# Interface mutations in a minibinder against a DUF3211 domain-containing protein

The target was a DUF3211 domain-containing protein from Candidatus Aramenus sulfurataquae.

Target sequence: MIIEVVFRLTHETDAFLKVVSDPSFLIPKAFPPVYSVEVNESRFVAYGKYMGMPFTISGNVFTGENSVIYAFTLSAKGGKGSGRLTVSALGESGSIKLDFEGFMHRLVGTFLIRKWLENFAKNLNEEVRLERIKRKI

Starting binder sequence: MDDETRIAFFGRYAEKVEEAAVDLFDRGLDFSAPGAFLEFLEFLAEGYGLDDPEFRRVAEEERRAEERAARRRARRRAA

Modelled complex:
């Protein structure tokens, strides 16, 4: 499954990527059922619940010059999946791309995940602005 | 309700489940909240017309489970 969302970016690339490379910021906002994230350097573990079913997302964050890549595994009772979430900053444009394989369609459909990512992208400039104020960057 | 029953339910009603989940997301349902599955089942019944015996069995099982959970929460608050 591949989902890509494009949005207007109102932040400088370096500041934007610094904020979205933080799993505690990005993961709960991109995947609303996530309620907790633990971070250790580039590694993260996120805990969520979807309609009473617990799941975990674990992986690593890789930061490039114009992008941040979350490489992850999803684990739930019904199965596992693996994926890559890429957040890119290209001039005055940003993009969010999810590439995911495995047991996903039984838990969450493609249309719902697209709605989550679209909502995340729509709010992203404001959420990053608030976070930059909090972090004084 | 156990996770195997939920997974089987999502598979059995997959098309309606996905449509209803998108609708409820647009209406602001917090899918991580306690009682989210019961609210989802009630929406499927009222909005999507599910009423076959297997659906009713799953919905009743979840309703009873949520009633037990609510009683436990009330006892903790009364202490």

All structures and effects on binding described here were computational predictions, not measurements.

## The binder's first helix

The first mutant carried Gly11Leu in the binder's first helix, where glycine made no stable contact with the target. Our model estimated that it left binding about unchanged, and the starting design was kept. The leucine reached target Leu107, but this hydrophobic contact apparently added little.

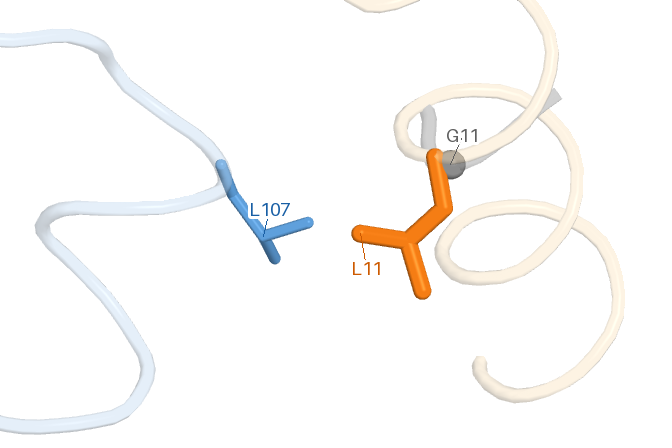
Gly11Leu beside target Leu107, with the old side chain in gray, the new one in orange and target residues in blue. Here and below, any dashes link polar atoms that lie close in one sampled model; the text counts only contacts that most of the models share.

Asp3Thr/Gly11Leu also replaced the aspartate lying against target Lys77. The predicted result was a setback. Thr3 touched target Met53 and Lys77, while Leu11 found no stable partner. Since Gly11Leu alone had been neutral, Asp3Thr was the likelier cause, perhaps because it removed a negative charge near the lysine.

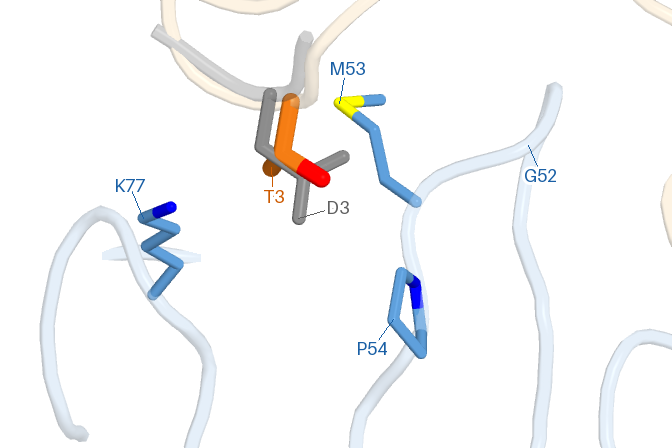
Asp3Thr with target Gly52, Met53, Pro54 and Lys77.

Asp3Ser/Glu18Leu changed the same aspartate along with Glu18, which touched target Gly109 and Phe111 and hydrogen-bonded to the backbone of Thr110 and Phe111. The model indicated a much weaker interface and could not place the binder reliably. Leucine cannot accept those hydrogen bonds, a plausible cause, although the two mutations were not separated.

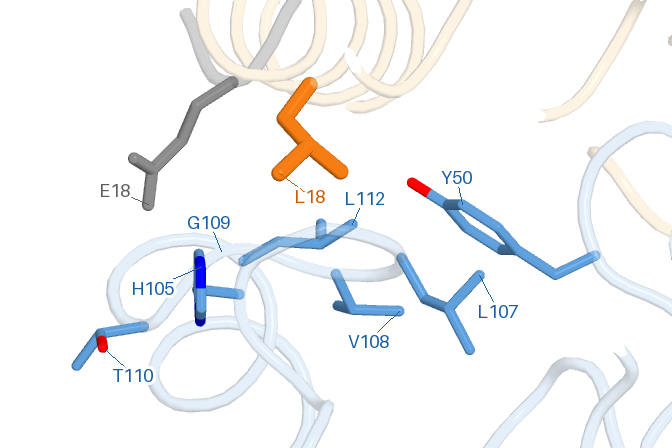
Glu18Leu, overlaid on the earlier design's pose, with target Leu107, Val108, Gly109, Thr110 and Leu112.

## The two helices near target Met51 and Leu107

Phe40Leu replaced an aromatic residue of the second helix that rested against target Met51. Here the mutation raised predicted binding, and the mutant became the best design so far. Leu40 kept the contact, binder Ala36 joined it at Met51, and binder Phe31 reached target Pro33. A smaller side chain may have let the surfaces settle closer together.

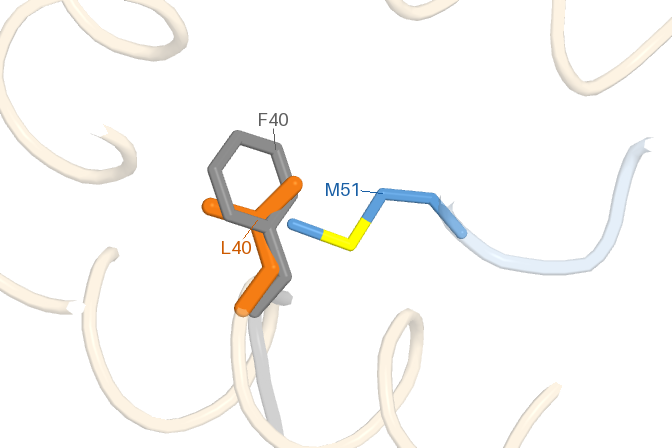
Phe40Leu beside target Met51.

Leu40Tyr then replaced that leucine next to target Met51. Our model estimated that it greatly diminished binding, so Leu40 stayed. Tyr40 still touched Met51, but binder Phe10 lost target Tyr50, Phe31 lost target Leu112, and Glu18 lost its hydrogen bond to target Thr110. The bulky ring and its hydroxyl probably fitted poorly and displaced the binder.

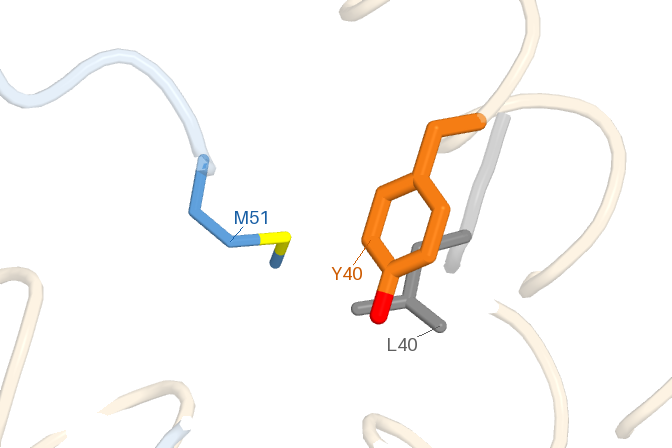
Leu40Tyr beside target Met51.

Gly11Leu/Gly47Glu changed a glycine in each helix, neither in stable contact with the target. The predicted result was an improvement, and both mutations joined Leu40 in the best design so far. Leu11 met target Leu107 and binder Leu29 reached target Met51, while Glu47 had no stable partner. Replacing glycines may have steadied the helices, but neither mutation was tested alone on this background.

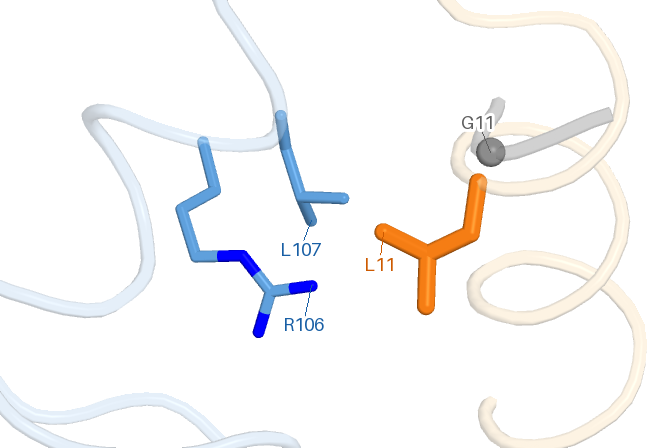
Gly11Leu with target Arg106 and Leu107.

## Hydrophobic contacts along the first helix

In Ala21Ile/Phe25Met, the original alanine only grazed target Tyr50, Met51 and Leu112, whereas the phenylalanine lay against Leu112, Lys115, Trp116 and Asn119. The model indicated a much weaker interface. Ile21 contacted Met51 and Leu112, but Met25 kept only Trp116 and Asn119, and binder Glu18 lost its hydrogen bond to target Thr110. Crowding at position 21 or loss of the flat ring at 25 could have been responsible.

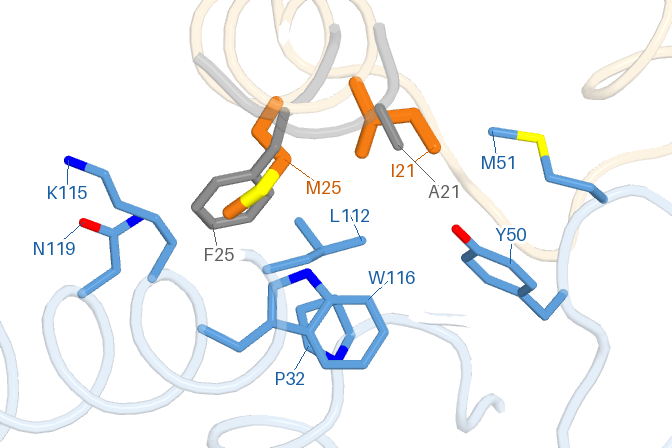
Ala21Ile/Phe25Met with target Tyr50, Met51, Leu112, Lys115, Trp116 and Asn119.

Phe10Met replaced a ring touching target Met51, Met53 and Leu107. Here predicted binding held roughly steady, and Phe10 was retained. Met10 preserved those contacts and added target Tyr50, although binder Leu29 lost Met51. This patch seemed to need hydrophobic bulk more than aromaticity.

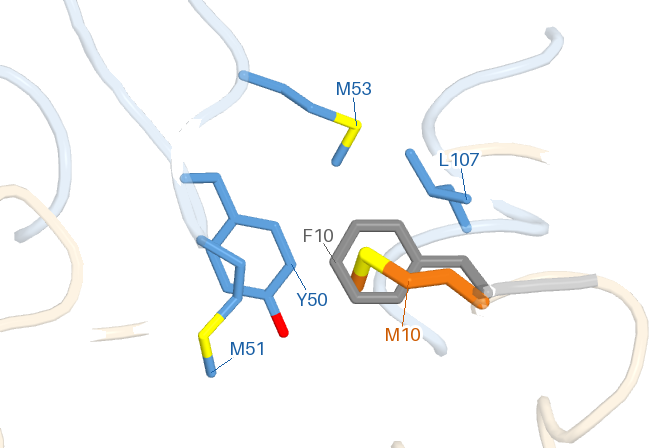
Phe10Met with target Tyr50, Met51, Met53 and Leu107.

## Both helices and the connecting loop

Ile7Met/Leu40Asn altered the isoleucine against target Met53 and Phe103 and the leucine against Met51. Our model estimated that the pair diminished binding. Met7 kept only Phe103, while Asn40 still touched Met51. Either the reduced packing or a polar amide beside the methionine could explain the decline.

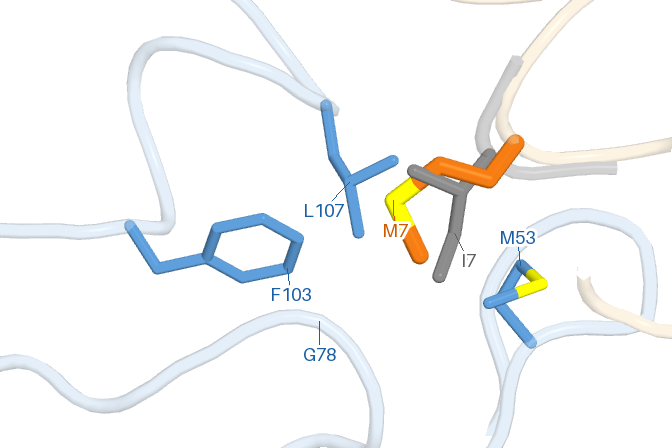
Ile7Met with target Met53, Gly78, Phe103 and Leu107.

Ile7Phe/Ser32Tyr enlarged the same isoleucine and a loop serine that touched target Pro33 and Lys49. The predicted result was a setback. Phe7 added target Leu107, and Tyr32 added target Tyr35 and a backbone hydrogen bond with Lys49. However, the hydrogen bond from binder Arg6 moved from target Met51 to Gly52, Phe10 lost Met51, and Glu18 lost its bond to target Thr110. One or both rings may have gained contacts by shifting established ones.

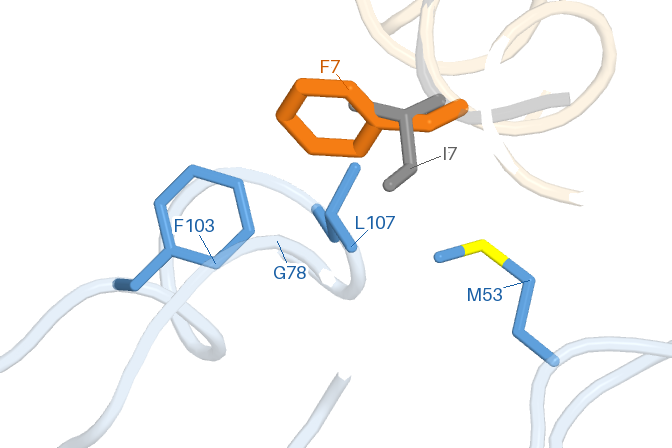
Ile7Phe with target Met53, Gly78, Phe103 and Leu107.

Leu40Val shortened the side chain facing target Met51. The model indicated an interface of about equal strength, and Leu40 stayed. Val40 still touched Met51, and binder Val17 reached it as Leu29 and Ala36 lost it. Position 40 thus appeared to suit a modest aliphatic residue better than an aromatic one.

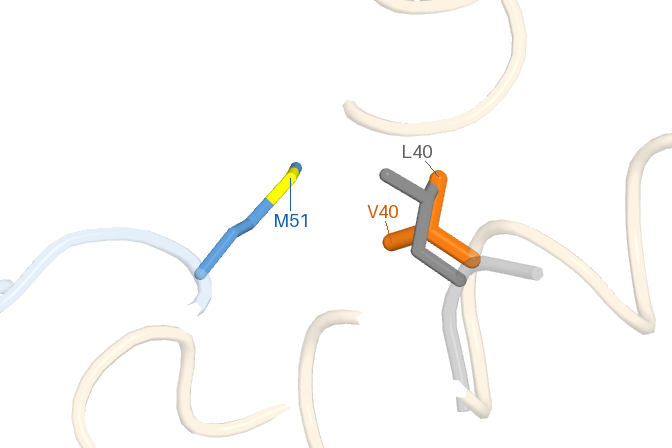
Leu40Val beside target Met51.

Arg6Asn/Phe25Tyr changed the arginine that hydrogen-bonded to the target Met51 backbone and touched Gly52 and Met53, along with the ring against target Leu112, Lys115, Trp116 and Asn119. Here predicted binding fell sharply. Asn6 lost the hydrogen bond and hardly reached the target, whereas Tyr25 stayed in place and hydrogen-bonded to Asn119. The shorter reach at position 6 was a plausible cause, but a cost from the tyrosine could not be excluded.

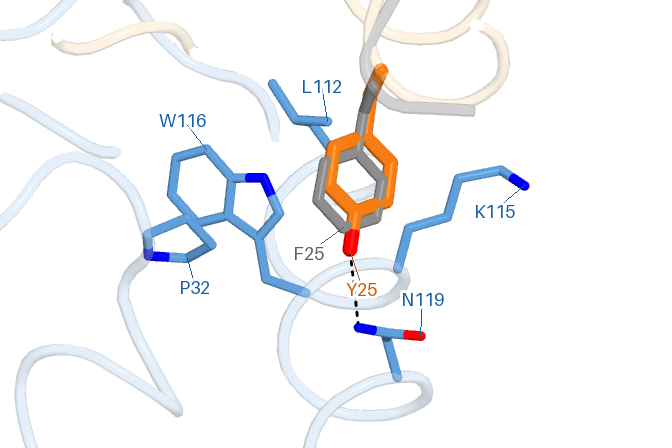
Phe25Tyr with target Pro32, Leu112, Lys115, Trp116 and Asn119.

## The loop and first helix around target Met51

Ser32Ala removed the hydroxyl from the loop residue beside target Pro33 and Lys49. Our model estimated that binding hardly changed, and Ser32 was kept. Ala32 retained only Lys49, while binder Phe25 gained target Pro32. The hydroxyl seemed dispensable.

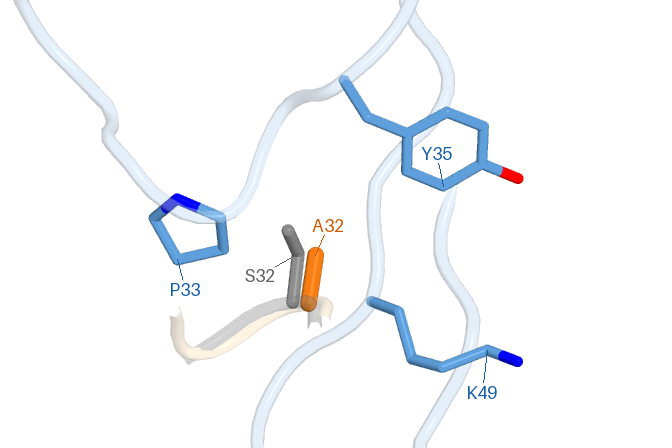
Ser32Ala with target Pro33, Tyr35 and Lys49.

Arg6Lys replaced the arginine that bonded to the target Met51 backbone and lay along Gly52 and Met53. The predicted result was a setback. Lys6 kept the hydrogen bond and Met53 but lost Gly52, and binder Phe31 lost target Pro33. Positive charge alone was apparently insufficient, perhaps because arginine's broad guanidinium group covered this loop better.

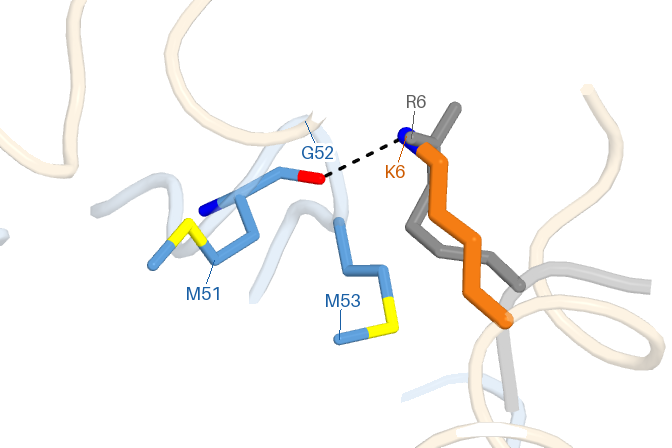
Arg6Lys with target Met51, Gly52 and Met53.

Arg6Lys/Phe31Trp combined that mutation with one at the loop phenylalanine, which touched target Pro33, Tyr50, Met51, Leu112 and Trp116 and formed a backbone hydrogen bond with Met51. The model indicated a weaker interface than in the best design so far. Trp31 kept all these contacts, but Lys6 again missed target Gly52. The larger ring evidently did not make up for the lysine.

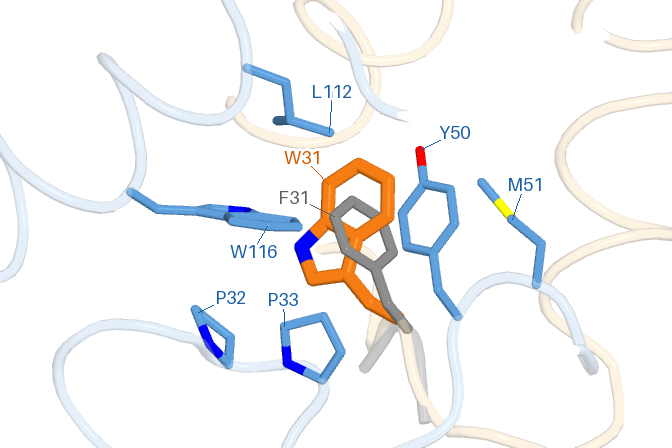
Phe31Trp with target Pro32, Pro33, Tyr50, Met51, Leu112 and Trp116.

Val17Ala changed a residue of the first helix with no stable target contact. Here the mutation raised predicted binding and was carried into the best design so far. Ala17 also lacked a partner, while binder Ile7 lost target Met53 and Leu29 lost target Met51, so contacts did not explain the gain. Alanine's greater helix propensity may have helped.

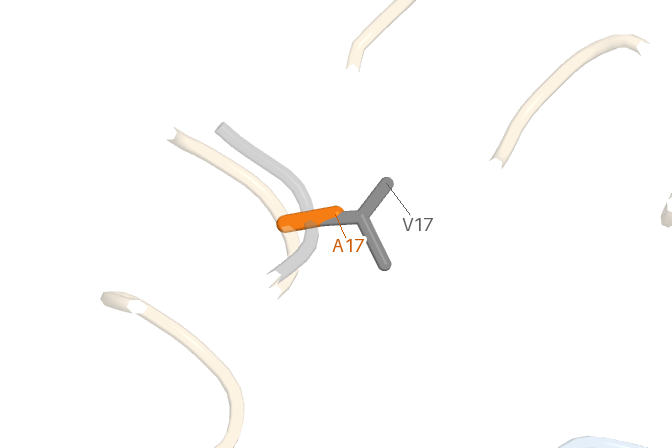
Val17Ala, with no target residue close enough to be drawn.

Phe31Trp was then made alone, replacing the ring seated among target Pro33, Tyr50, Met51, Leu112 and Trp116. Our model estimated that it diminished binding, so Phe31 stayed. Trp31 kept those contacts and the backbone hydrogen bond and added target Pro32, while binder Ser32 lost Pro33. The indole may have been too large to sit comfortably.

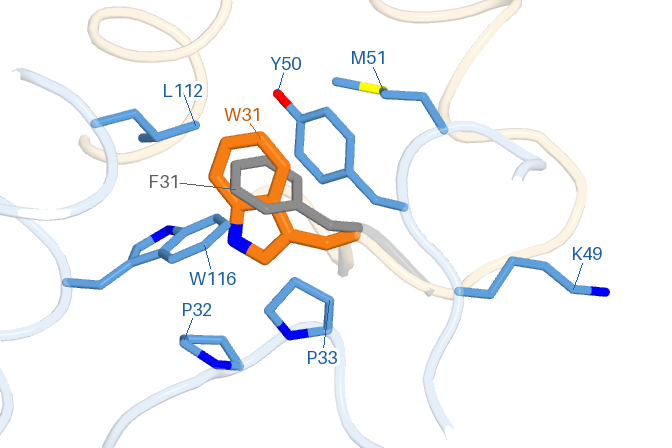
Phe31Trp with target Pro32, Pro33, Lys49, Tyr50, Met51, Leu112 and Trp116.

## The complete interface

The best design overall carried Gly11Leu/Val17Ala/Phe40Leu/Gly47Glu. It was predicted to bind far better than the starting design, with a confidently modelled interface.

Final binder sequence: MDDETRIAFFLRYAEKAEEAAVDLFDRGLDFSAPGAFLELLEFLAEEYGLDDPEFRRVAEEERRAEERAARRRARRRAA

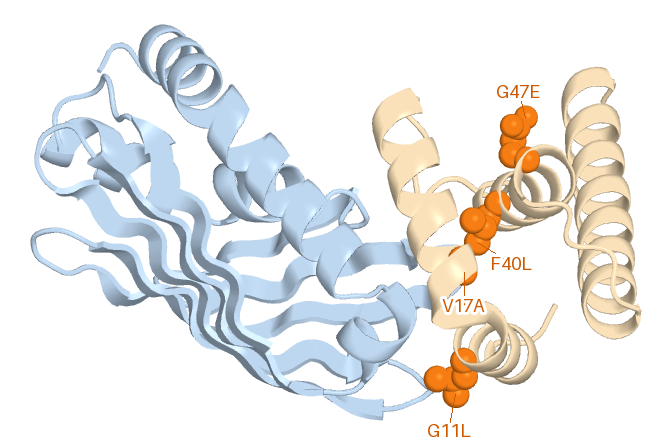
The final complex, with the target in pale blue, the binder in pale orange and side chains that differ from the start as orange spheres.

The predictions favored a close hydrophobic fit around target Met51, supplied by binder Phe10, Phe31, Ala36, Phe37 and Leu40. Position 31 suited phenylalanine, position 40 leucine or valine, and position 10 phenylalanine or methionine. On either side, binder Ile7 and Leu11 covered the target's Phe103 and Leu107 patch, while Val22 and Phe25 lay along the target helix from Leu112 to Asn119.

The favored polar contacts were binder Arg6 to the target Met51 backbone, Glu18 to the backbone from Thr110 to Leu112, and Asp3 beside Lys77. Binder Asp26 also formed a salt bridge with target Lys115, although it was never varied. The support for Asp3, Ile7, Glu18 and Phe25 came only from double mutants. Serine or alanine sufficed at binder position 32, and helix-friendly residues away from the contact surface, such as Ala17, appeared useful.

The predictions argued against aromatic residues at position 40, tryptophan at 31 and shorter replacements for Arg6. Added contacts often brought no predicted gain, particularly when existing backbone hydrogen bonds were disturbed.